# An antibody Fv against a TIGR02452 family protein

This site posed a problem of mixed chemistry. Acidic and basic side chains lay among small hydrophobic patches on helices, next to a glycine-rich loop with exposed backbone, so a binder had to match charge, shape and hydrogen bonding together. The target was a TIGR02452 family protein from Actinomycetes, possibly a single domain of it.

Target sequence: MRAAGDFYRYHRAHDDLTYSDRVIYSPRVPVFRDDKGNLLPEPYEVSFLTAAAPNRSAIVRNQPERAAGIPAALLRRAVRVLHVAAAHGHRRLVLGAWGCGVFGNDPAVVAETFRLALLDNRYFDHVVFAVLDRQKGTSTLAAFVEALT

Starting Fv: VH: EVQLQESGPSLVKPSQTLSLTCSVTGDSVTSRYWSWIRKFPGNKLEYMGYIDYNGLALYHPSLKSRISITRDTSKNQYYLQLNSVTTEDTATYYCARHSNYYWGQGTSVTVSS VL: DIVLTQSPATLSVTPGDSVSLSCRASQSAAYFLHWYQQKSHESPRLLIKYARTLMSGIPSRFSGSGSGTDFTLSINSVETEDFGMYFCQQLFDDPHTFGGGTKLEIK

The predicted pose of the binder on its target:
């Protein structure tokens, strides 16, 4: 998505490795390829929300004084994502493992942050967590399952 | 089932280095964050630091100059090294999965000449 | 550092009493507050995660409430196995810190 690329270019130029609370809403984006790049039989439309997770690995390495702000930023941004989705009338969500790859955010903290945000912001009929564990089995998925069940 | 077990010396002399091992079963040291916590005589708990799933460690500021937390992914272990110990480092040392969901049984370490 | 102050330091009760244990933070920890029980010669046991979520396998007589700077662990109808030390821990700001504990003892 082109809007997501511009979003991260903006944040890479920013001195604060926690980034910002900015959220991009992309309504009715056509999806015509699956996750492996194959064409779908019929395209469908999905609305997207793009929000930054803090770059925790870089913070610990280069800006350790900002590590204290990471949980607050995660919670605040999770709440904003839910509010934007609800304000646009969405009642079904697919959420991901936000910043749990090279950015180094703790999957348990990310999962609990969304759980806490959803408990206080009960706008949705159905919420699915799509967790991608690219490199090592299902460790990120396991943290999400433990947090959410 | 996730299990953690501390091992290492029970007695260390002042000015020496305390080295402890945490052996993890039922989970991978590369899957989560892993912590060291100690309990002093008098029931005071101190969070010493942790190592994240990328191998980066974050330490309590008061310990930063003499603490190291590392891991060996092939043995599924992580380690505490505390340099220049004094009698004030006498405590029970626990390893724990970060967020302190699973704890080891603890190992008692006395620093005495 | 976020300082956690637990009160009272000691609470003497008879089995069947209902009690509340306080944990106050020097600055906001949001909901990032855990409650632990530790009996003699045992490792700490997580009772309540994130201020108010009861852990699986913990009796329903335990509950947690509060957010920000004021947190409470409640035990309805204390049982004999509940005596021991109770600690709060914040996980909102590094370094993560513990309260000084409350000892729950038989009257």
């Amino acid at each position: 998505m082109r809007a997501a690329g511009d979003f991260y270019r903006y944040h890479r130029a920013h001195d604060d490795l926690t980034y910002s609370d900015r959220v991009i809403y992309s309504p009715r984006v056509p999806v015509f390829r699956d996750d492996k790049g194959n064409l779908l039989p019929e395209p469908y439309e999905v609305s997207f929300l793009t929000a930054a997770a803090p770059n925790r690995s870089a913070i610990v390495r280069n800006q350790p004084e900002r590590a204290a702000g990471i949980p607050a930023a995660l919670l605040r941004r999770a709440v904003r994502v839910l509010h934007v989705a609800a304000a646009h009338g969405h009642r079904r969500l697919v959420l991901g493992a936000w910043g749990c790859g090279v950015f180094g955010n703790d999957p348990a903290v990310v999962a609990e942050t969304f759980r806490l945000a959803l408990l206080d912001n009960r706008y949705f009929d159905h919420v699915v967590f799509a967790v991608l564990d690219r490199q090592k089995g299902t460790s990120t998925l396991a943290a999400f399952v433990e947090a959410l069940t | 089932e996730v299990q953690l077990q501390e091992s290492g010396p029970s007695l260390v002399k002042p000015s020496q280095t305390l080295s402890l091992t945490c052996s993890v079963t039922g989970d991978s040291v590369t899957s989560r964050y892993w912590s060291w916590i100690r309990k002093f005589p008098g029931n005071k708990l101190e969070y010493m630091g942790y190592i994240d799933y990328n191998g980066l460690a974050l330490y309590h500021p008061s310990l930063k100059s003499r603490i190291s937390i590392t891991r060996d992914t092939s043995k599924n272990q992580y380690y505490l090294q505390l340099n220049s110990v004094t009698t004030e480092d006498t405590a029970t040392y626990y390893c724990a999965r970060h967020s302190n969901y699973y704890w080891g049984q603890g190992t008692s370490v006395t620093v005495s000449s | 550092d976020i300082v956690l102050t637990q009160s009272p330091a000691t609470l003497s009760v008879t089995p069947g009493d209902s009690v509340s244990l306080s944990c106050r933070a020097s600055q906001s920890a949001a909901y990032f507050l855990h409650w632990y029980q530790q009996k003699s010669h045992e490792s700490p046991r997580l009772l309540i995660k994130y201020a108010r979520t009861l852990m699986s396998g913990i009796p329903s007589r335990f509950s947690g409430s509060g957010s920000g700077t004021d947190f409470t662990l409640s035990i309805n109808s204390v049982e004999t196995e509940d005596f021991g030390m109770y600690f709060c821990q914040q996980l909102f700001d590094d370094p993560h810190t513990f309260g000084g504990g409350t000892k729950l003892e038989i009257k």

All structures were predicted, and every verdict on binding came from scoring their interfaces rather than from experiment. H: and L: mark the binder's heavy and light chains, each numbered sequentially; residues without a prefix belong to the target.

## The loop and the helical face

Trial 1 made H:T30Q, H:Y33N, L:K49Y and L:T53Y in the starting design. H:T30 had no steady contact, while H:Y33 lay against R56 and D106 and hydrogen-bonded to R56 and the loop backbone. L:K49 formed a salt bridge with E112, and L:T53 a hydrogen bond with R115. The variant scored far below the start and had no reliable pose. Removing a ring and a charge pair together may have been too much.

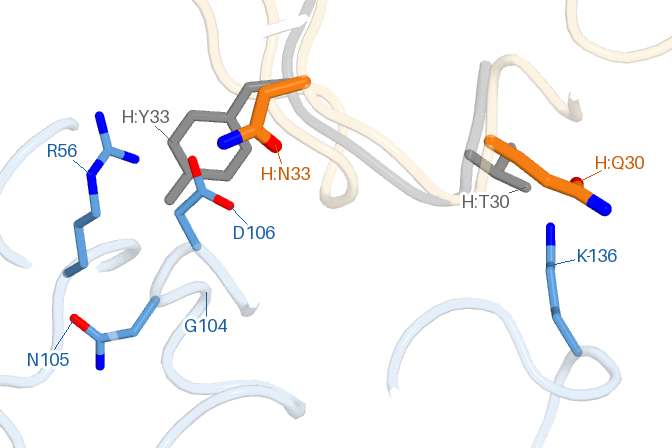
H:Y33N and H:T30Q laid onto the earlier pose near R56, G104 and D106, with old side chains gray, new ones orange and target residues blue. Each close-up shows one of several predicted models, with close polar atoms joined by dashes; the discussion ignores those that don't recur across predictions.

Trial 2 combined H:Y33H, H:Y101L, L:F32Y and L:F92A. Besides H:Y33 at the loop, these replaced a tyrosine grazing E146 and two phenylalanines against P71, with L:F92 also covering A72. The variant scored level with the start, which stayed the current lead. Histidine kept the packing on R56 and D106 without the hydrogen bonds. L:Y32 added L75 and bonds to T113 and the P71 backbone, whereas L:A92 made only faint contact, so gains and losses may have cancelled.

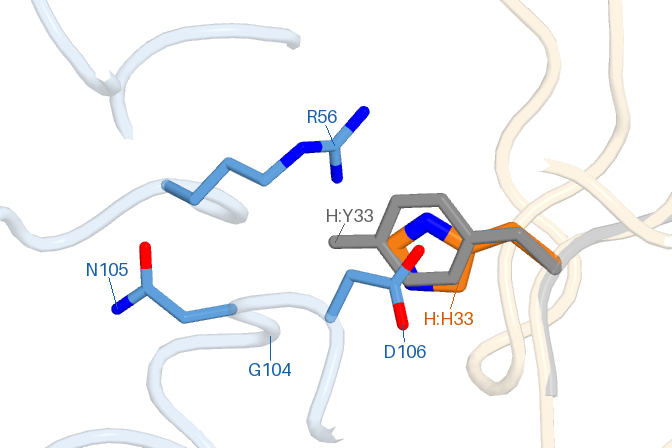
H:Y33H beside R56, G104, N105 and D106.

Trial 3 paired L:Y31W, at a tyrosine resting on L116, with L:D94K, at an aspartate brushing A67. It was a much poorer predicted binder and could not be placed confidently. The larger ring or the reversed charge could have been responsible.

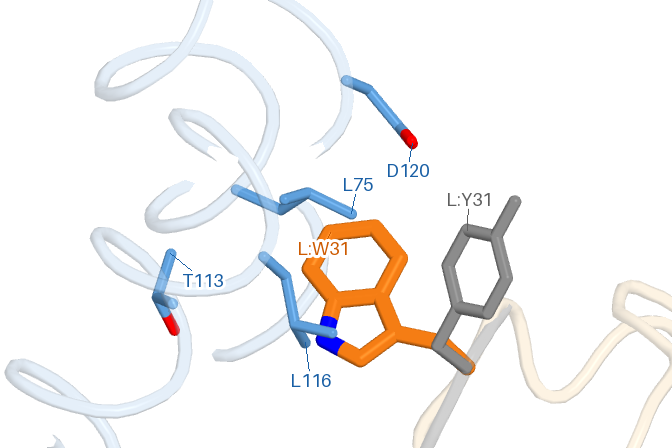
L:Y31W laid onto the earlier pose near L75, T113, L116 and D120.

## The third loops and the P71 patch

Trial 4 introduced H:S99N, where serine had no stable partner, and L:F92L, where phenylalanine covered P71 and A72. It scored above the start and became the current lead. Leucine held the same patch, H:N99 lightly touched D106, A108 and V109, and L:F32 extended its packing to L75 and T113. The smaller leucine perhaps let that ring settle, although neither mutation was tested alone.

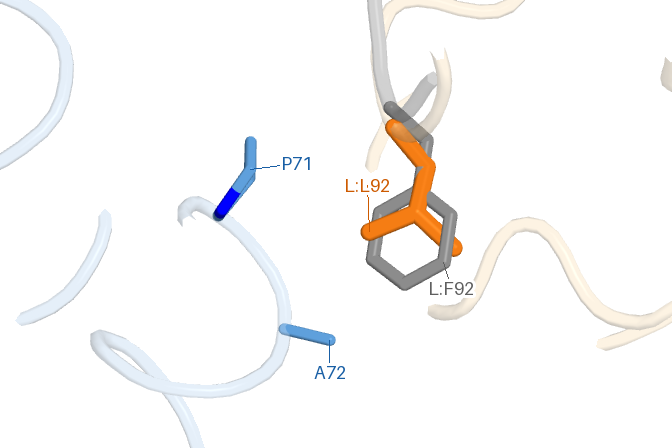
L:F92L next to P71 and A72.

## The second loops and the light-chain edge

Trial 5 made H:Y53W, H:N54H, H:Y102F and L:Y50T. H:Y53 bonded to the backbone of C100, G101 and N105, H:N54 bonded to S57, H:Y102 skimmed E146, and L:Y50 lay across E112 and L116. The result fell far below the current lead, with no dependable pose. Tryptophan lacks the hydroxyl that probably anchored the loop, and threonine covers less surface than tyrosine; either could have mattered.

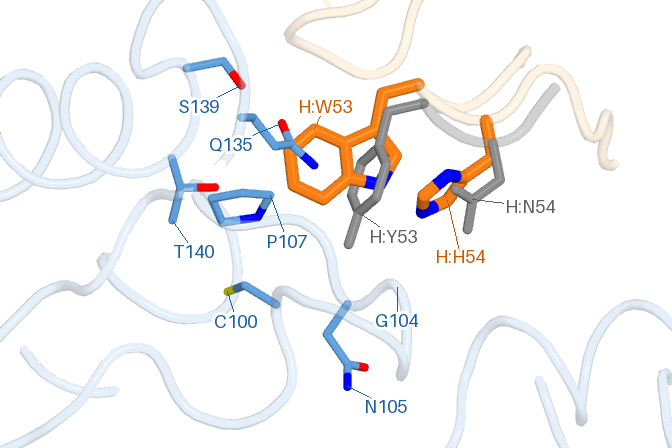
H:Y53W and H:N54H near C100, G104, N105, P107 and S139.

Trial 6 tested L:Y31H and L:L92T. In the current lead, L:Y31 packed against L116 and bonded to D120, while L:L92 covered P71 and A72. This was a far poorer predicted binder. Both replacements only grazed the target, suggesting that these smaller, more polar side chains left the hydrophobic patches poorly covered.

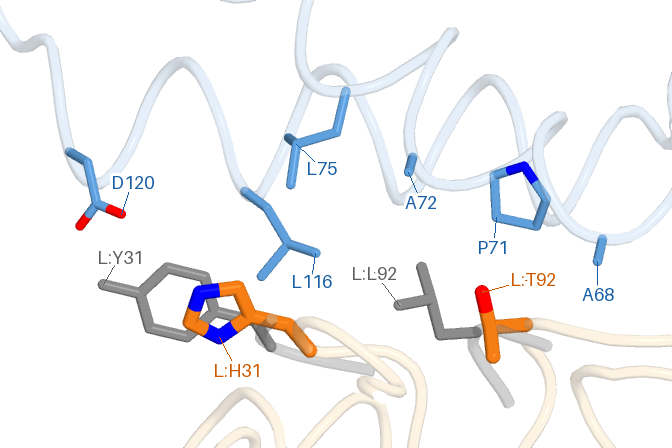
L:L92T and L:Y31H near P71, A72, L116 and D120.

## Around R56, D106 and D120

Trial 7 brought H:Y33F, removing the hydroxyl that bonded to R56 and the loop, and L:D94E, lengthening an acid that brushed A67 and A68. The variant was a better predicted binder and became the current lead. H:F33 still packed against R56 and D106, H:D52 added packing to its salt bridge with R56, and L:E94 remained peripheral. As trial 2 had suggested, the ring seemed to matter more than its hydrogen bonds.

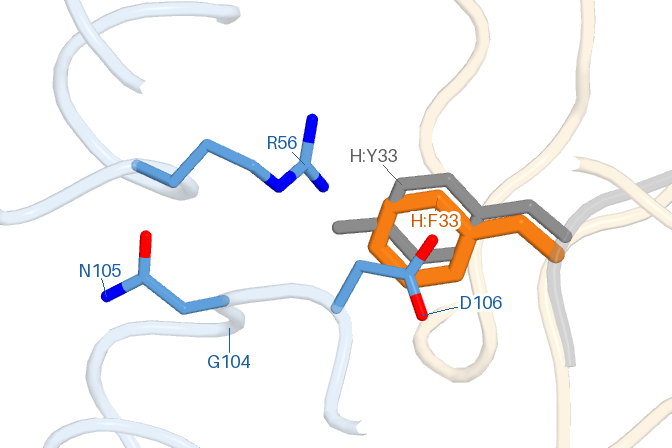
H:Y33F beside R56, G104, N105 and D106.

Trial 8 combined H:N99R, L:Y31R, L:L91V and L:E94V. L:Y31 rested on L116; the others lightly touched A108 and V109 (H:N99), P71 (L:L91), and A67 and A68 (L:E94). It scored far below the current lead. H:R99 reached V109, and L:R31 kept L116 and paired with D120, but L:R52 lost its own salt bridge to D120. Both valines lacked steady contact. The new charge pair may simply have displaced an existing one.

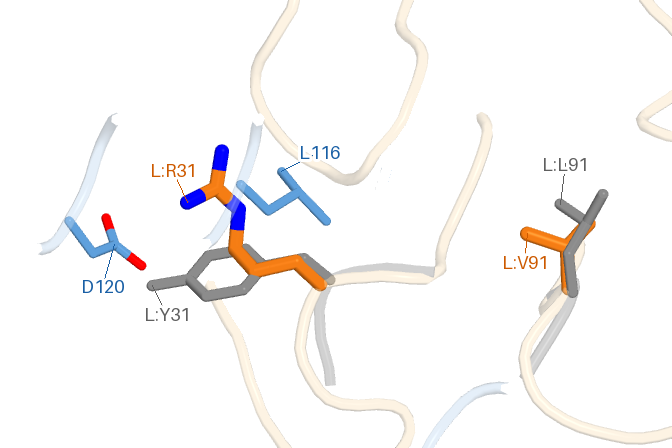
L:Y31R and L:L91V, with L116 and D120.

Trial 9 made the reversion H:F33Y along with H:Y53S, H:H98Y and L:F32W. H:F33 lay against R56 and D106, H:Y53 held the loop backbone, H:H98 grazed D106, and L:F32 spanned P71, L75 and T113. A much poorer predicted binder resulted. H:Y33 regained hydrogen bonds and H:Y98 made only light contact, while H:S53 lost the loop and L:W32 retained just P71. Serine was probably too short, and tryptophan may have fitted badly.

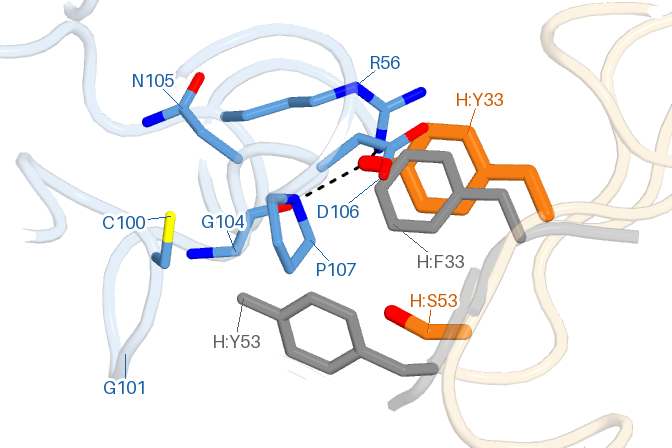
H:F33Y and H:Y53S near R56, C100, G104, D106 and P107.

Trial 10 tried H:D52Y, H:N99V, L:Y31R and L:K49F. H:D52 paired with R56 and L:K49 with E112, while H:N99 brushed A108 and V109 and L:Y31 covered L116. The variant scored far below the current lead and yielded no trustworthy pose. Replacing charged partners with aromatic rings on both chains was a plausible cause.

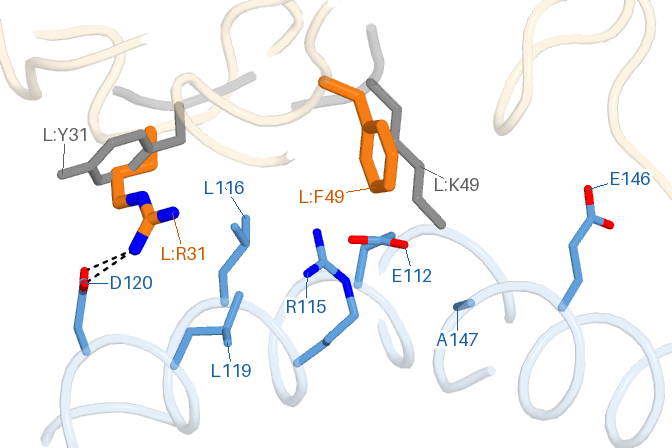
L:K49F and L:Y31R near E112, R115, L116 and D120.

## CDR-H3 and the flanking aromatics

Trial 11 introduced H:A57T, H:H98K, H:N100G and L:P95I. H:A57 just reached V60, H:H98 grazed D106, and the other two had no steady contacts. It scored above the current lead and replaced it. H:K98 formed a salt bridge with D106, while the other mutated positions stayed marginal. Elsewhere, H:N99 bonded to E146 and H:L58 packed against V60. The lysine offered the clearest explanation, though glycine might also have helped the loop adjust.

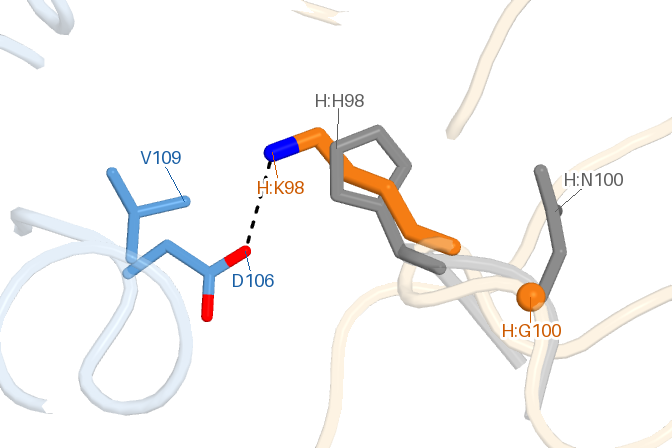
H:H98K and H:N100G near D106 and V109.

Trial 12 made H:Y50T, L:Y31R, L:Y50L and L:L92Y. H:Y50 bonded to R56, L:Y31 engaged L116 and D120, L:Y50 covered E112 and L116, and L:L92 sat on A72. The variant was a poorer predicted binder. The light-chain replacements kept their packing, and L:Y92 added a backbone bond with G69. However, H:T50 lost R56, H:K98 came close to that like charge, and neither L:R31 nor L:R52 paired with D120. These polar losses probably outweighed the gain.

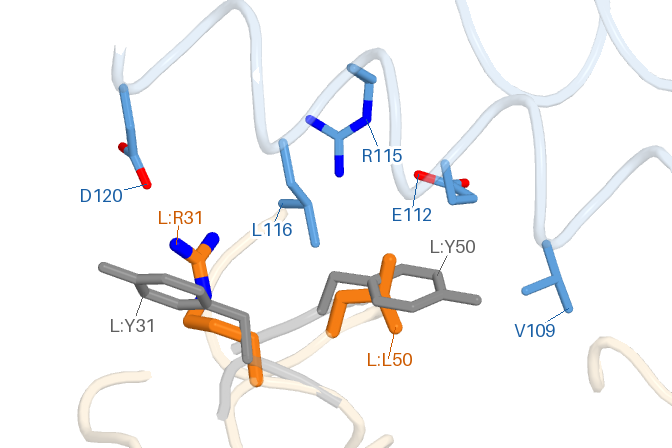
L:Y50L and L:Y31R near E112, R115, L116 and D120.

Trial 13 paired H:S28G, at a serine with no steady contact, with L:F32Y, at the ring spanning P71, L75 and T113. It scored about the same as the current lead, which was kept. Tyrosine bonded to T113 and reached L116, while H:Y53 lost its packing on G104. Either ring appeared acceptable at L:32.

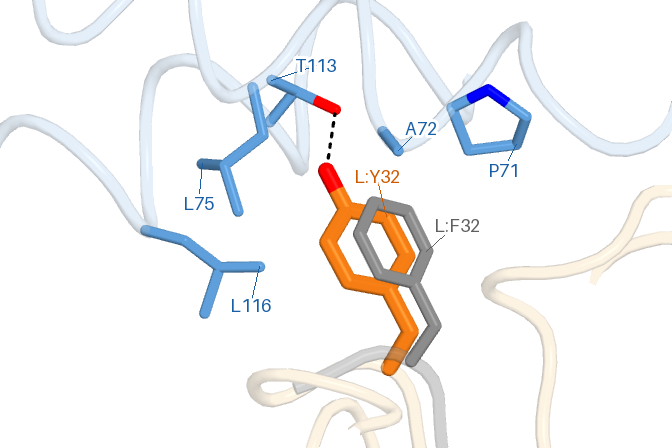
L:F32Y among P71, A72, L75, T113 and L116.

Trial 14 tested H:Y102E and L:L91F, whose original residues lightly touched E146 and P71, respectively. It scored below the current lead. H:E102 put a negative charge near E146, and H:N99 lost its bond there, consistent with repulsion. L:F91 still only grazed P71, and L:Y31 lost its packing on L116.

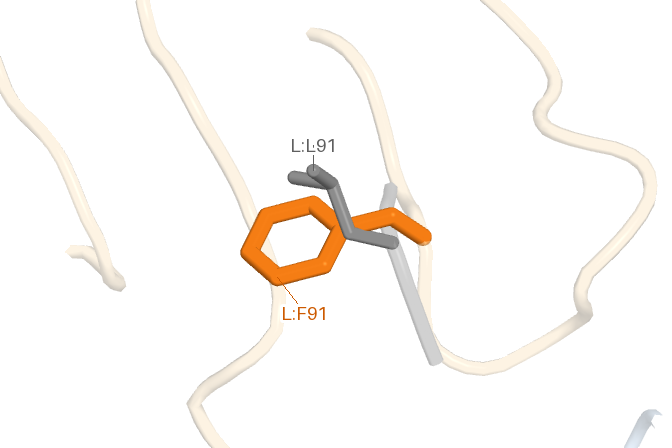
L:L91F, with no target residue close enough to be drawn.

## What the target favored

The best design came from trial 11 and was a far better predicted binder than the start, with a confidently modelled interface. It carried H:Y33F, H:A57T, H:H98K, H:S99N, H:N100G, L:F92L, L:D94E and L:P95I.

Final Fv: VH: EVQLQESGPSLVKPSQTLSLTCSVTGDSVTSRFWSWIRKFPGNKLEYMGYIDYNGLTLYHPSLKSRISITRDTSKNQYYLQLNSVTTEDTATYYCARKNGYYWGQGTSVTVSS VL: DIVLTQSPATLSVTPGDSVSLSCRASQSAAYFLHWYQQKSHESPRLLIKYARTLMSGIPSRFSGSGSGTDFTLSINSVETEDFGMYFCQQLLDEIHTFGGGTKLEIK

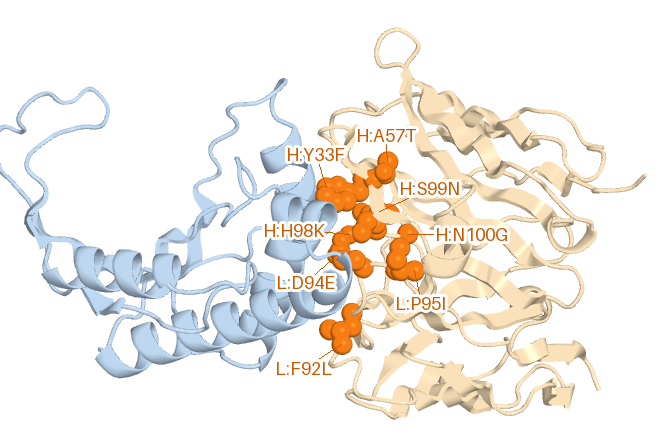
The final complex, with the target pale blue, the binder pale orange and side chains that differ from the start as orange spheres.

Because mutations always came in groups, individual preferences remained inferences. The predictions favored complementary charges across the site: H:D52 for R56, H:K98 for D106, H:R32 and H:R97 for E146, L:K49 for E112, and L:R52 for D120.

Between these pairs, they favored a ring at H:33 with no need for a hydroxyl, and tyrosines at H:50 for R56 and H:53 for the loop backbone. On the helices, they favored tyrosines at L:31 and L:50 over L116, phenylalanine or tyrosine at L:32 by P71, and leucine at L:92 against A72.

The predictions argued against trading salt bridges for aromatics, shortening the anchoring tyrosines, or placing an acid beside E146. Every variant that introduced tryptophan or replaced L:Y31 also scored below the design it came from, even when the replacement offered a new salt bridge.